# Mutating an antibody Fv against antibiotic biosynthesis monooxygenase

The target is antibiotic biosynthesis monooxygenase from Enterobacterales, possibly a single domain of it.

Target sequence: MIAVIFEVKIKPGKQARYLSLAADLKALLMDVEGFISIERFQSLSTEGKLLSLSWWETEEAFYNGR

Starting Fv, numbered sequentially along each chain: VH: QVQLQESGPGLVKPSETLSLTCTVSGGSISSLFYLWGWIRQPPGKGLEWIGSIFFGGSTIYNPSLKSRVTISVDTSKNQFSLKMNSMTAADTAVYYCARQDLFRDEDGTLEPPNAIDYWGQGTLVTVSS VL: QSALTQPPSVSGAPGQRVAISCTGSSANLDAGTDIHWYQQLPRTAPKLLIYGDDDRPSGVPDRFSGSQSGTSASLVITGLQPEDEADYFCQSLIYGDLGNVFGTGTKVTVL

Predicted starting complex, target first:
């Protein structure tokens, strides 16, 4: 089981739209073999910065979808 | 560089089914970062999105066309396909396949999902007896 | 599903400024919505011109710029050139699903 982390930079005023789209993406990911979960966290110090944390069964499962 | 190429018949009889295939080269269709779509343009008119597919098989369709459209993916051939039933003269159009960029990765930073960054050359489909 | 509204045509002389509006309802265009623009030269496929309201892909001249305010977006061409004569389309995603909406299209004529 591995963790994959991305920083996500969002333009001012666009966060609500991004989070709605990210929920749609999560639904697509549920059908990908080896995907476990994804969650997003907001930076407390930097406006417009989010962190995407996803969990995968193997590194190969994530790499093959990249 | 990624390239998309449509293939299929240029002529379809009324009431019959259109079948088109898009072949992706220079990149993998099996990508977490992209949707693969079909868009059409009647001669001299605007663009109409038909539907999109994610490589895992999930589809999103234009509600006005949904009842007669099926999009499928074959990851082993790096291809996705369009089937449209009950064709009429109103369906005469140039059909494009396209890649939609869900995420843009900039050195480990993702930009918001968005635009259609690659289009095929398009194929004219004429519906005529 | 509603198309985004664009003027059917705009025109200008070489070197002039033209602007193309893209207007939607609050259901398909608001301040949080990203608007993309495509250029379609005669008898060719569309090409991405502006994404995320105001970002230019590599190779697109800086005389092309985009902006968004409320339920309206705009593509501006400054220093208009003969090769800019083409059709221009805006596009957005439908809020809450991954569906696409295109604008009605604008023909730019260089006089």
């Amino acid at each position: 089981m591995i963790a994959v982390i991305f920083e996500v930079k969002i333009k001012p005023g666009k966060q609500a739209r991004y989070l709605s789209l990210a929920a749609d993406l999560k639904a697509l990911l549920m059908d990908v073999e080896g995907f476990i979960s994804i969650e997003r966290f907001q930076s407390l110090s930097t406006e417009g910065k989010l962190l995407s944390l996803s969990w995968w069964e193997t590194e190969e499962a994530f790499y093959n979808g990249r | 560089q990624v390239q998309l190429q449509e293939s299929g018949p240029g002529l379809v009889k009324p009431s019959e089914t259109l079948s088109l295939t898009c072949t992706v080269s220079g990149g993998s269709i099996s990508s977490l970062f992209y949707l693969w779509g079909w868009i059409r343009q009647p001669p001299g008119k605007g663009l109409e999105w038909i539907g999109s597919i994610f490589f895992g098989g999930s589809t999103i369709y234009n509600p006005s066309l949904k009842s007669r459209v099926t999009i499928s993916v074959d990851t082993s051939k790096n291809q996705f396909s369009l089937k449209m039933n009950s064709m009429t003269a109103a369906d005469t159009a140039v059909y494009y396949c396209a890649r939609q960029d869900l995420f843009r990765d900039e050195d480990g930073t993702l930009e918001p999902p968005n635009a259609i960054d690659y289009w095929g050359q398009g194929t004219l489909v004429t519906v005529s007896s | 599903q509603s198309a985004l509204t664009q003027p059917p045509s705009v025109s200008g002389a070489p070197g002039q400024r033209v602007a193309i509006s893209c207007t939607g309802s609050s259901a398909n265009l608001d301040a949080g919505t990203d608007i993309h623009w495509y250029q379609q030269l005669p008898r060719t496929a569309p090409k991405l011109l502006i994404y995320g309201d105001d970002d230019r892909p590599s190779g697109v001249p800086d005389r092309f710029s985009g902006s968004q305010s409320g339920t309206s977006a705009s593509l501006v061409i400054t220093g208009l050139q003969p090769e800019d004569e083409a059709d221009y389309f805006c596009q957005s995603l439908i809020y809450g699903d991954l569906g696409n909406v295109f604008g009605t299209g604008t023909k730019v004529t260089v006089l």

All structures and binding outcomes here are computational predictions, not measurements.

## Heavy L32I + P113V + N114D

Heavy L32 lies against target V32, W56, F62 and G65, while heavy P113 and N114 make no steady contact. Where these mutations are made, predicted affinity climbs, and the variant becomes the parent. Heavy I32 meets target L29 and keeps the backbone hydrogen bond to G65, and heavy D114 forms a salt bridge with target R17. The charge pairing may help, but no mutation is isolated.

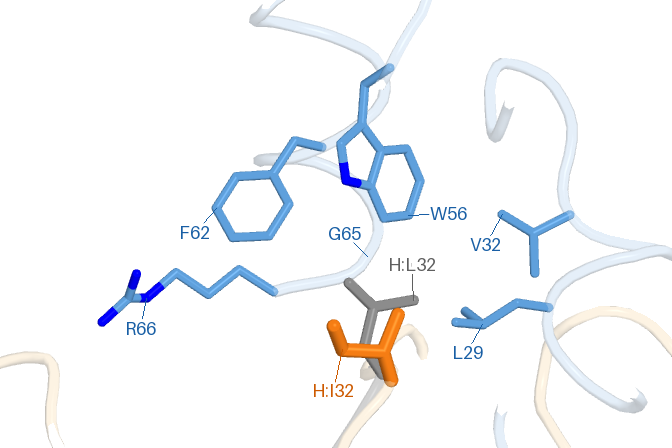
Heavy L32I beside target L29, W56 and G65, with the old side chain gray, the new orange and the target blue. Dashes in these pictures mark polar contacts in a single prediction; only those that persist from model to model count as bonds in the text.

## Heavy F55Y + D114T

Heavy F55 rests on target V32 and G65, and heavy D114 pairs with target R17. Relative to the parent, this variant is predicted to bind about the same and is not kept. Tyrosine retains the ring's contacts, while threonine touches target L21, perhaps offsetting the lost salt bridge.

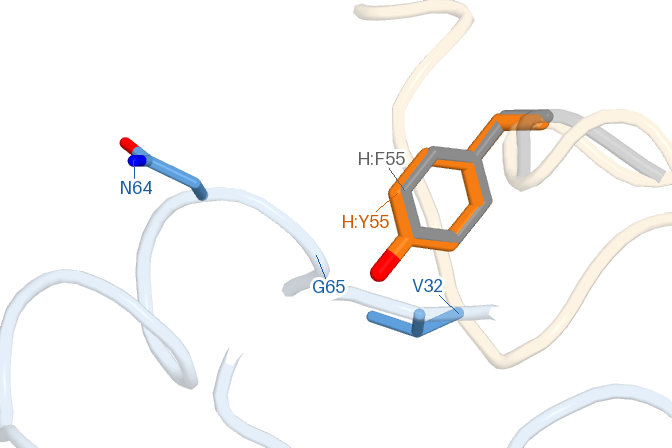
Heavy F55Y beside target V32 and G65.

## Heavy G108E + light G32H + light D54G

Heavy G108 shares a backbone hydrogen bond with target E7. Light G32 grazes target K14 and R17, and light D54 grazes target K11. In this variant, the modelled interaction is preserved, and the parent stays. The glutamate keeps the backbone bond, touches target F6 and pairs with R66, while the histidine reaches target A16 and R17. These additions bring no evident benefit.

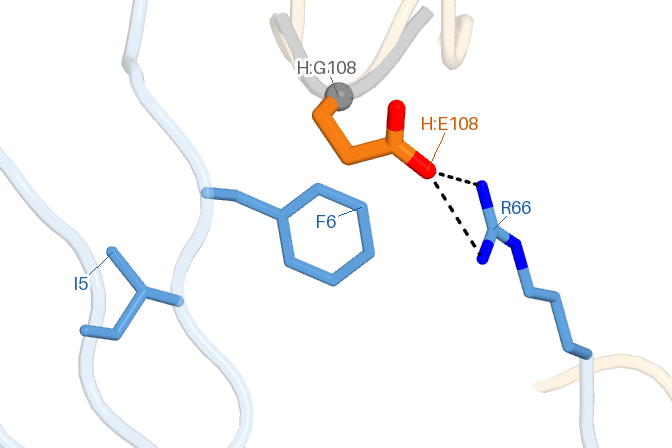
Heavy G108E beside target F6 and R66.

## Heavy F54V + P112M

Heavy F54 covers target L25, L28, L29 and V32, and heavy P112 touches target Y18. The expected effect on affinity is detrimental, so both mutations are dropped. Methionine spans target R17, Y18 and L21, but valine retains only target L28, probably being too short to cover that hydrophobic patch.

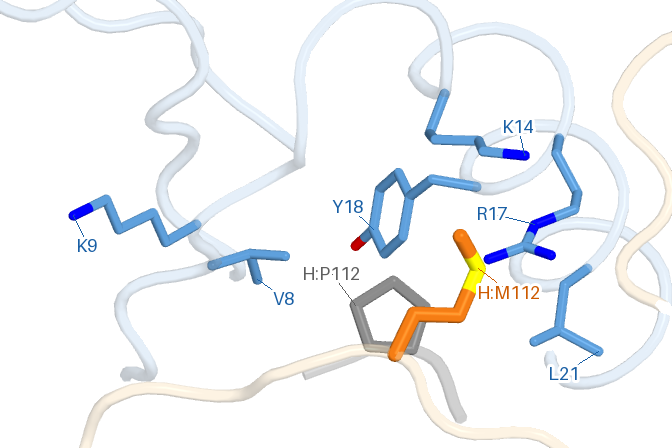
Heavy P112M beside target R17, Y18 and L21.

## Light Y95T + L98R

Light Y95 hydrogen-bonds to target R17 and lies along S20 and L21; light L98 touches target D24 and L28. With both replaced, predicted affinity falls, and the parent stays. Threonine makes no steady contact, and arginine forms a salt bridge with target D24 but leaves L28. The charge pair apparently cannot repay the lost packing.

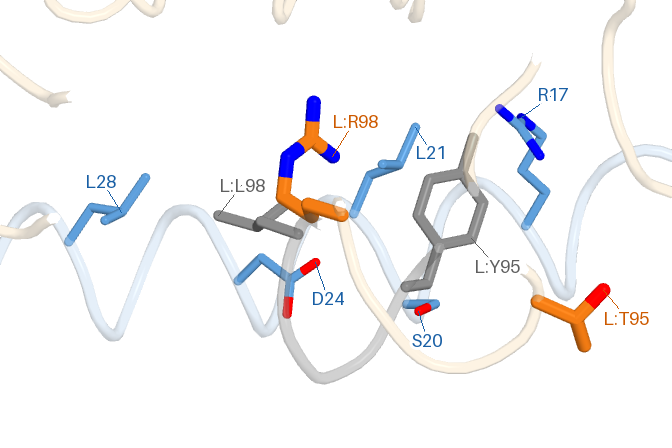
Light Y95T + L98R beside target R17, D24 and L28.

## Heavy P112W + light L93Y + light D97G

Heavy P112 sits against target Y18, while light L93 and D97 skim target L21 and D24, respectively. This variant is predicted to bind worse than the parent and is discarded. Both new rings reach target L21, but tryptophan leaves target Y18, and light L98 loses target D24 and L28. The added bulk may displace neighboring contacts.

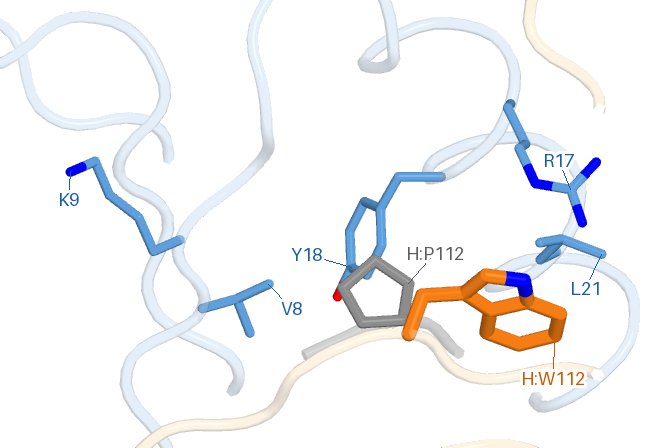
Heavy P112W beside target Y18 and L21.

## Heavy L35F + light L93I

Heavy L35 only brushes target L28, as light L93 does target L21. Here the modelled interaction is weakened, and neither mutation is kept. Isoleucine makes no steady contact. Phenylalanine settles on target L28 as light L98 leaves it, which suggests competition for space.

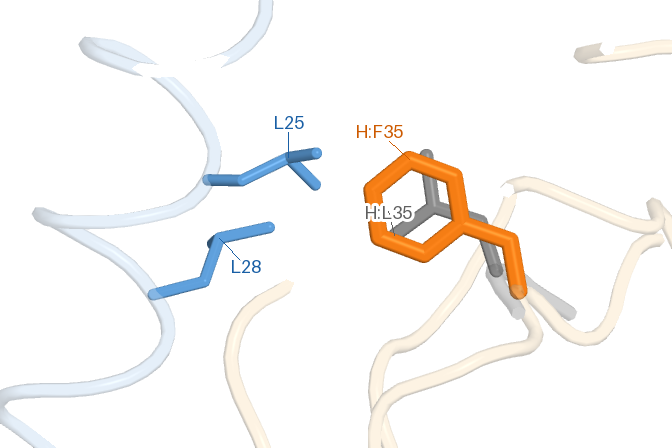
Heavy L35F beside target L25 and L28.

## Heavy D114T + light D30G

Heavy D114 pairs with target R17, whereas light D30 has no steady partner. No effect on affinity is expected, and the parent stays. Threonine again touches target L21, so the salt bridge appears replaceable.

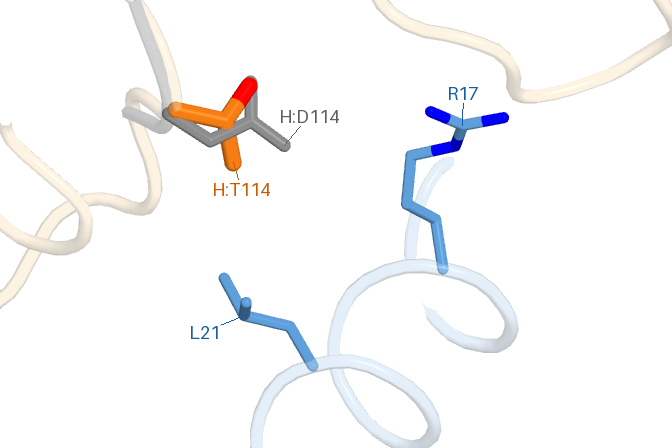
Heavy D114T beside target R17 and L21.

## Heavy S31Q + heavy L110V + light Y95P

Heavy S31 grazes target G65 and R66. Heavy L110 touches target F6 and V8 and shares backbone hydrogen bonds with E7 and K9, while light Y95 lines target R17, S20 and L21. With these mutations, predicted affinity holds, and the parent stays. Valine preserves leucine's contacts, as suits a backbone pairing. Proline loses the tyrosine's contacts, but glutamine may compensate through packing on target R66 and a backbone bond to G65.

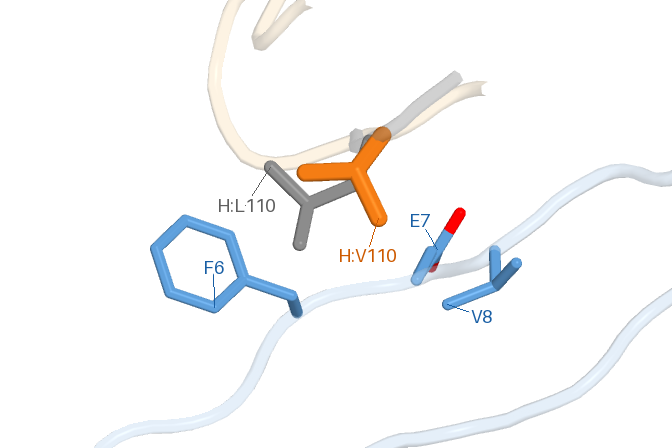
Heavy L110V beside target F6, E7 and V8.

## Heavy G56W + light Y95S

Heavy G56 scarcely reaches target D31 and V32; light Y95 covers target R17, S20 and L21. Compared with the parent, this variant is predicted to bind worse and is dropped. Serine offers only a hydrogen bond to target S20. Tryptophan occupies target L28, L29 and V32 as heavy F54 loses the latter two, so it may crowd out existing packing.

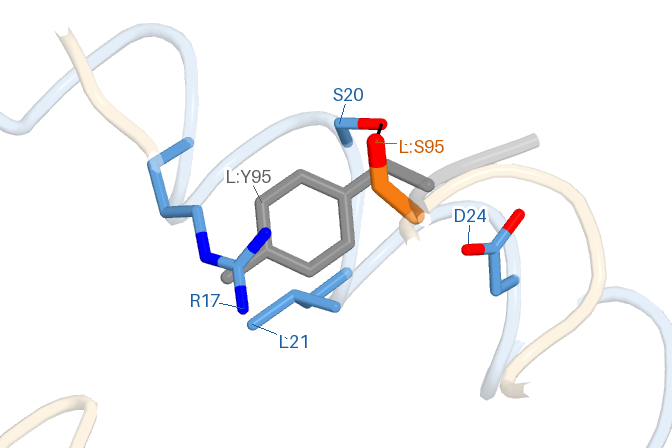
Light Y95S beside target R17, S20 and L21.

## Heavy F103W + light G52D

Heavy F103 nestles among target Y18, L21 and L25, and light G52 skims target K11. In this variant, the computed interaction is weakened, and the parent stays. The aspartate gains a backbone hydrogen bond with target K11, but tryptophan retains only target L25, and heavy F33 and F54 lose contacts. The larger ring probably fits poorly.

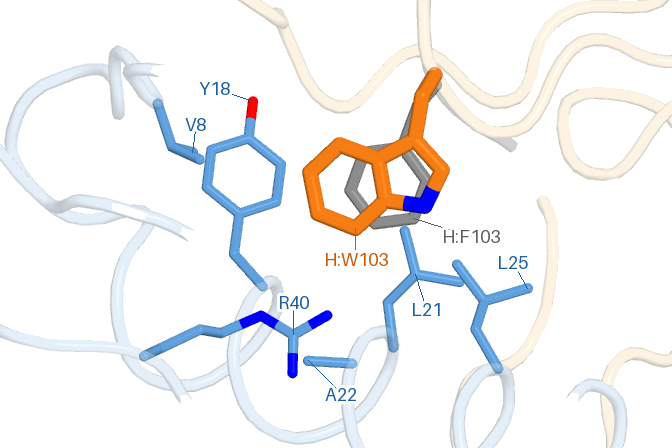
Heavy F103W beside target Y18, L21 and L25.

## Light D34E + Y95M + L98I

Light D34 pairs with target K14 and R17, light Y95 touches target R17, S20 and L21, and light L98 meets target D24 and L28. The predicted effect on affinity is detrimental, and nothing is kept. Glutamate touches target K14 without either salt bridge, methionine disengages, and isoleucine loses target L28. Preserving charge or hydrophobicity seems insufficient when shape changes.

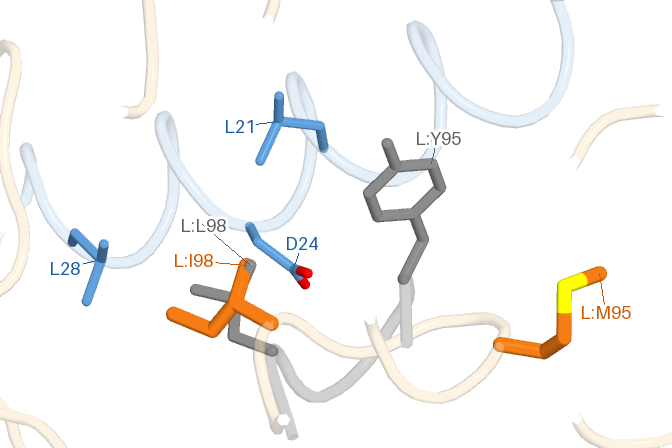
Light Y95M + L98I beside target L21, D24 and L28, with the old binder laid onto the new pose.

## Heavy I32M + light D30G + light D55E

Heavy I32 contacts target L29 and G65, light D30 has no steady partner, and light D55 pairs with target K11. Where all three change, predicted affinity is preserved, and the parent stays. Glutamate maintains the salt bridge, and glycine remains unengaged. Methionine adds target F6, W56 and F62, suggesting a site that accepts several hydrophobic shapes.

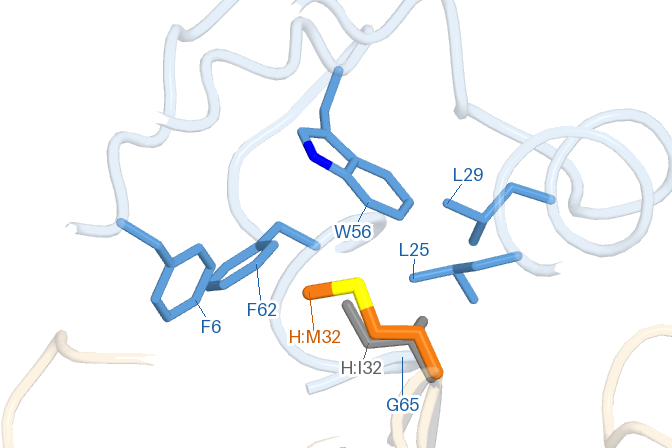
Heavy I32M beside target F6, L29, W56 and F62.

## Heavy L102D + F103W + D114W

Heavy L102 skims target L21, L25 and L28, heavy F103 contacts target Y18, L21 and L25, and heavy D114 pairs with target R17. This variant is expected to bind worse than the parent and is discarded. Heavy D102 and W103 make no steady contact, and heavy W114 merely brushes target L21. Charge and extra bulk probably both suit this leucine-rich surface poorly.

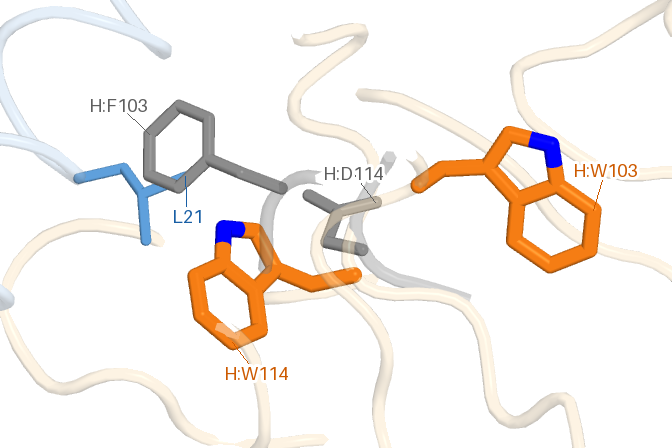
Heavy F103W + D114W near target L21, with the old binder laid onto the new pose.

## Heavy S31E + F55P + D114S

Heavy S31 grazes target G65 and R66, heavy F55 rests on target V32 and G65, and heavy D114 pairs with target R17. Here the modelled interaction is greatly weakened, and the parent stays. Glutamate touches target R66 and serine target L21, but proline disengages, and light Y95 loses target R17 and S20. Removing the aromatic ring while constraining the loop may be responsible, although the proline is not tested alone.

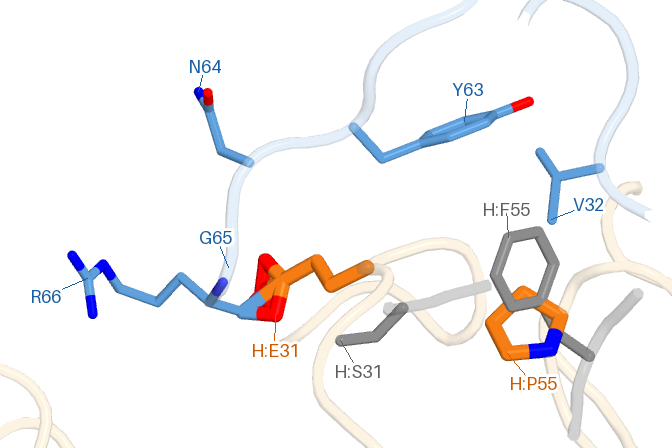
Heavy S31E + F55P beside target V32, G65 and R66.

## Heavy S31N + F55Y

Heavy S31 lightly touches target G65 and R66, and heavy F55 lies against target V32 and G65. The expected effect on affinity is beneficial, and both mutations are kept. Their own contacts are unchanged, but heavy I32 and F33 gain target R66, and heavy F33 also gains target L25. Since F55Y + D114T is neutral, asparagine may help by settling its loop, alone or with the tyrosine.

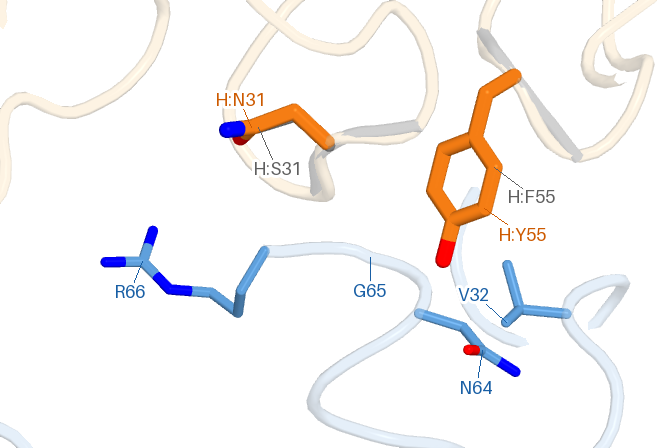
Heavy S31N + F55Y beside target V32, G65 and R66.

## Heavy S31N + L32I + F55Y + P113V + N114D

The best design carries these five mutations. It is predicted to bind far better than the starting Fv, and its interface is modelled with confidence.

Final sequence: VH: QVQLQESGPGLVKPSETLSLTCTVSGGSISNIFYLWGWIRQPPGKGLEWIGSIFYGGSTIYNPSLKSRVTISVDTSKNQFSLKMNSMTAADTAVYYCARQDLFRDEDGTLEPVDAIDYWGQGTLVTVSS VL: QSALTQPPSVSGAPGQRVAISCTGSSANLDAGTDIHWYQQLPRTAPKLLIYGDDDRPSGVPDRFSGSQSGTSASLVITGLQPEDEADYFCQSLIYGDLGNVFGTGTKVTVL

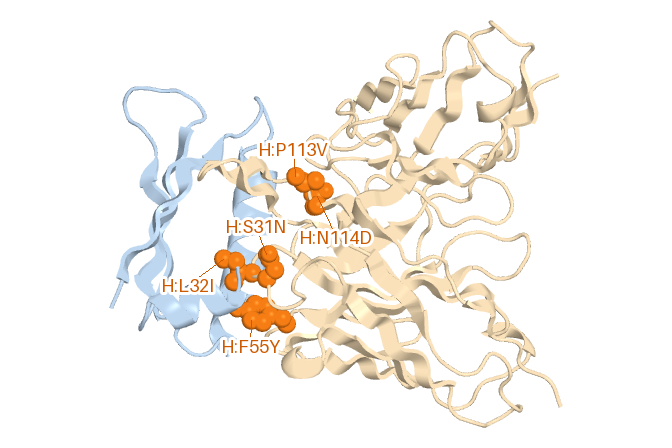
The final complex, with the target pale blue, the binder pale orange and the mutated side chains as orange spheres.

The predictions favor aromatic coverage of the target's hydrophobic face: phenylalanine at heavy 54 and 103, across target Y18, L21, L25, L28 and L29, and tyrosine or phenylalanine at heavy 55, against target V32. Light L98 on target L28, heavy F33 on target F6 and a hydrophobic residue at heavy 32 extend this packing. Light Y95 seems worth keeping, although one combination tolerates its loss.

The favored designs also pair the backbone of heavy 108 and 110 with the target strand at E7 and K9, and set acidic side chains against basic ones: light D34 and D53 at target K14, light 55 at target K11, and heavy D105 at target R66. Heavy 114 accepts aspartate or threonine. Although mutations are only tested in combination, the predictions argue against shrinking heavy 54, putting proline at heavy 55, adding charge at heavy 102, replacing light L98, or introducing large rings that displace established contacts.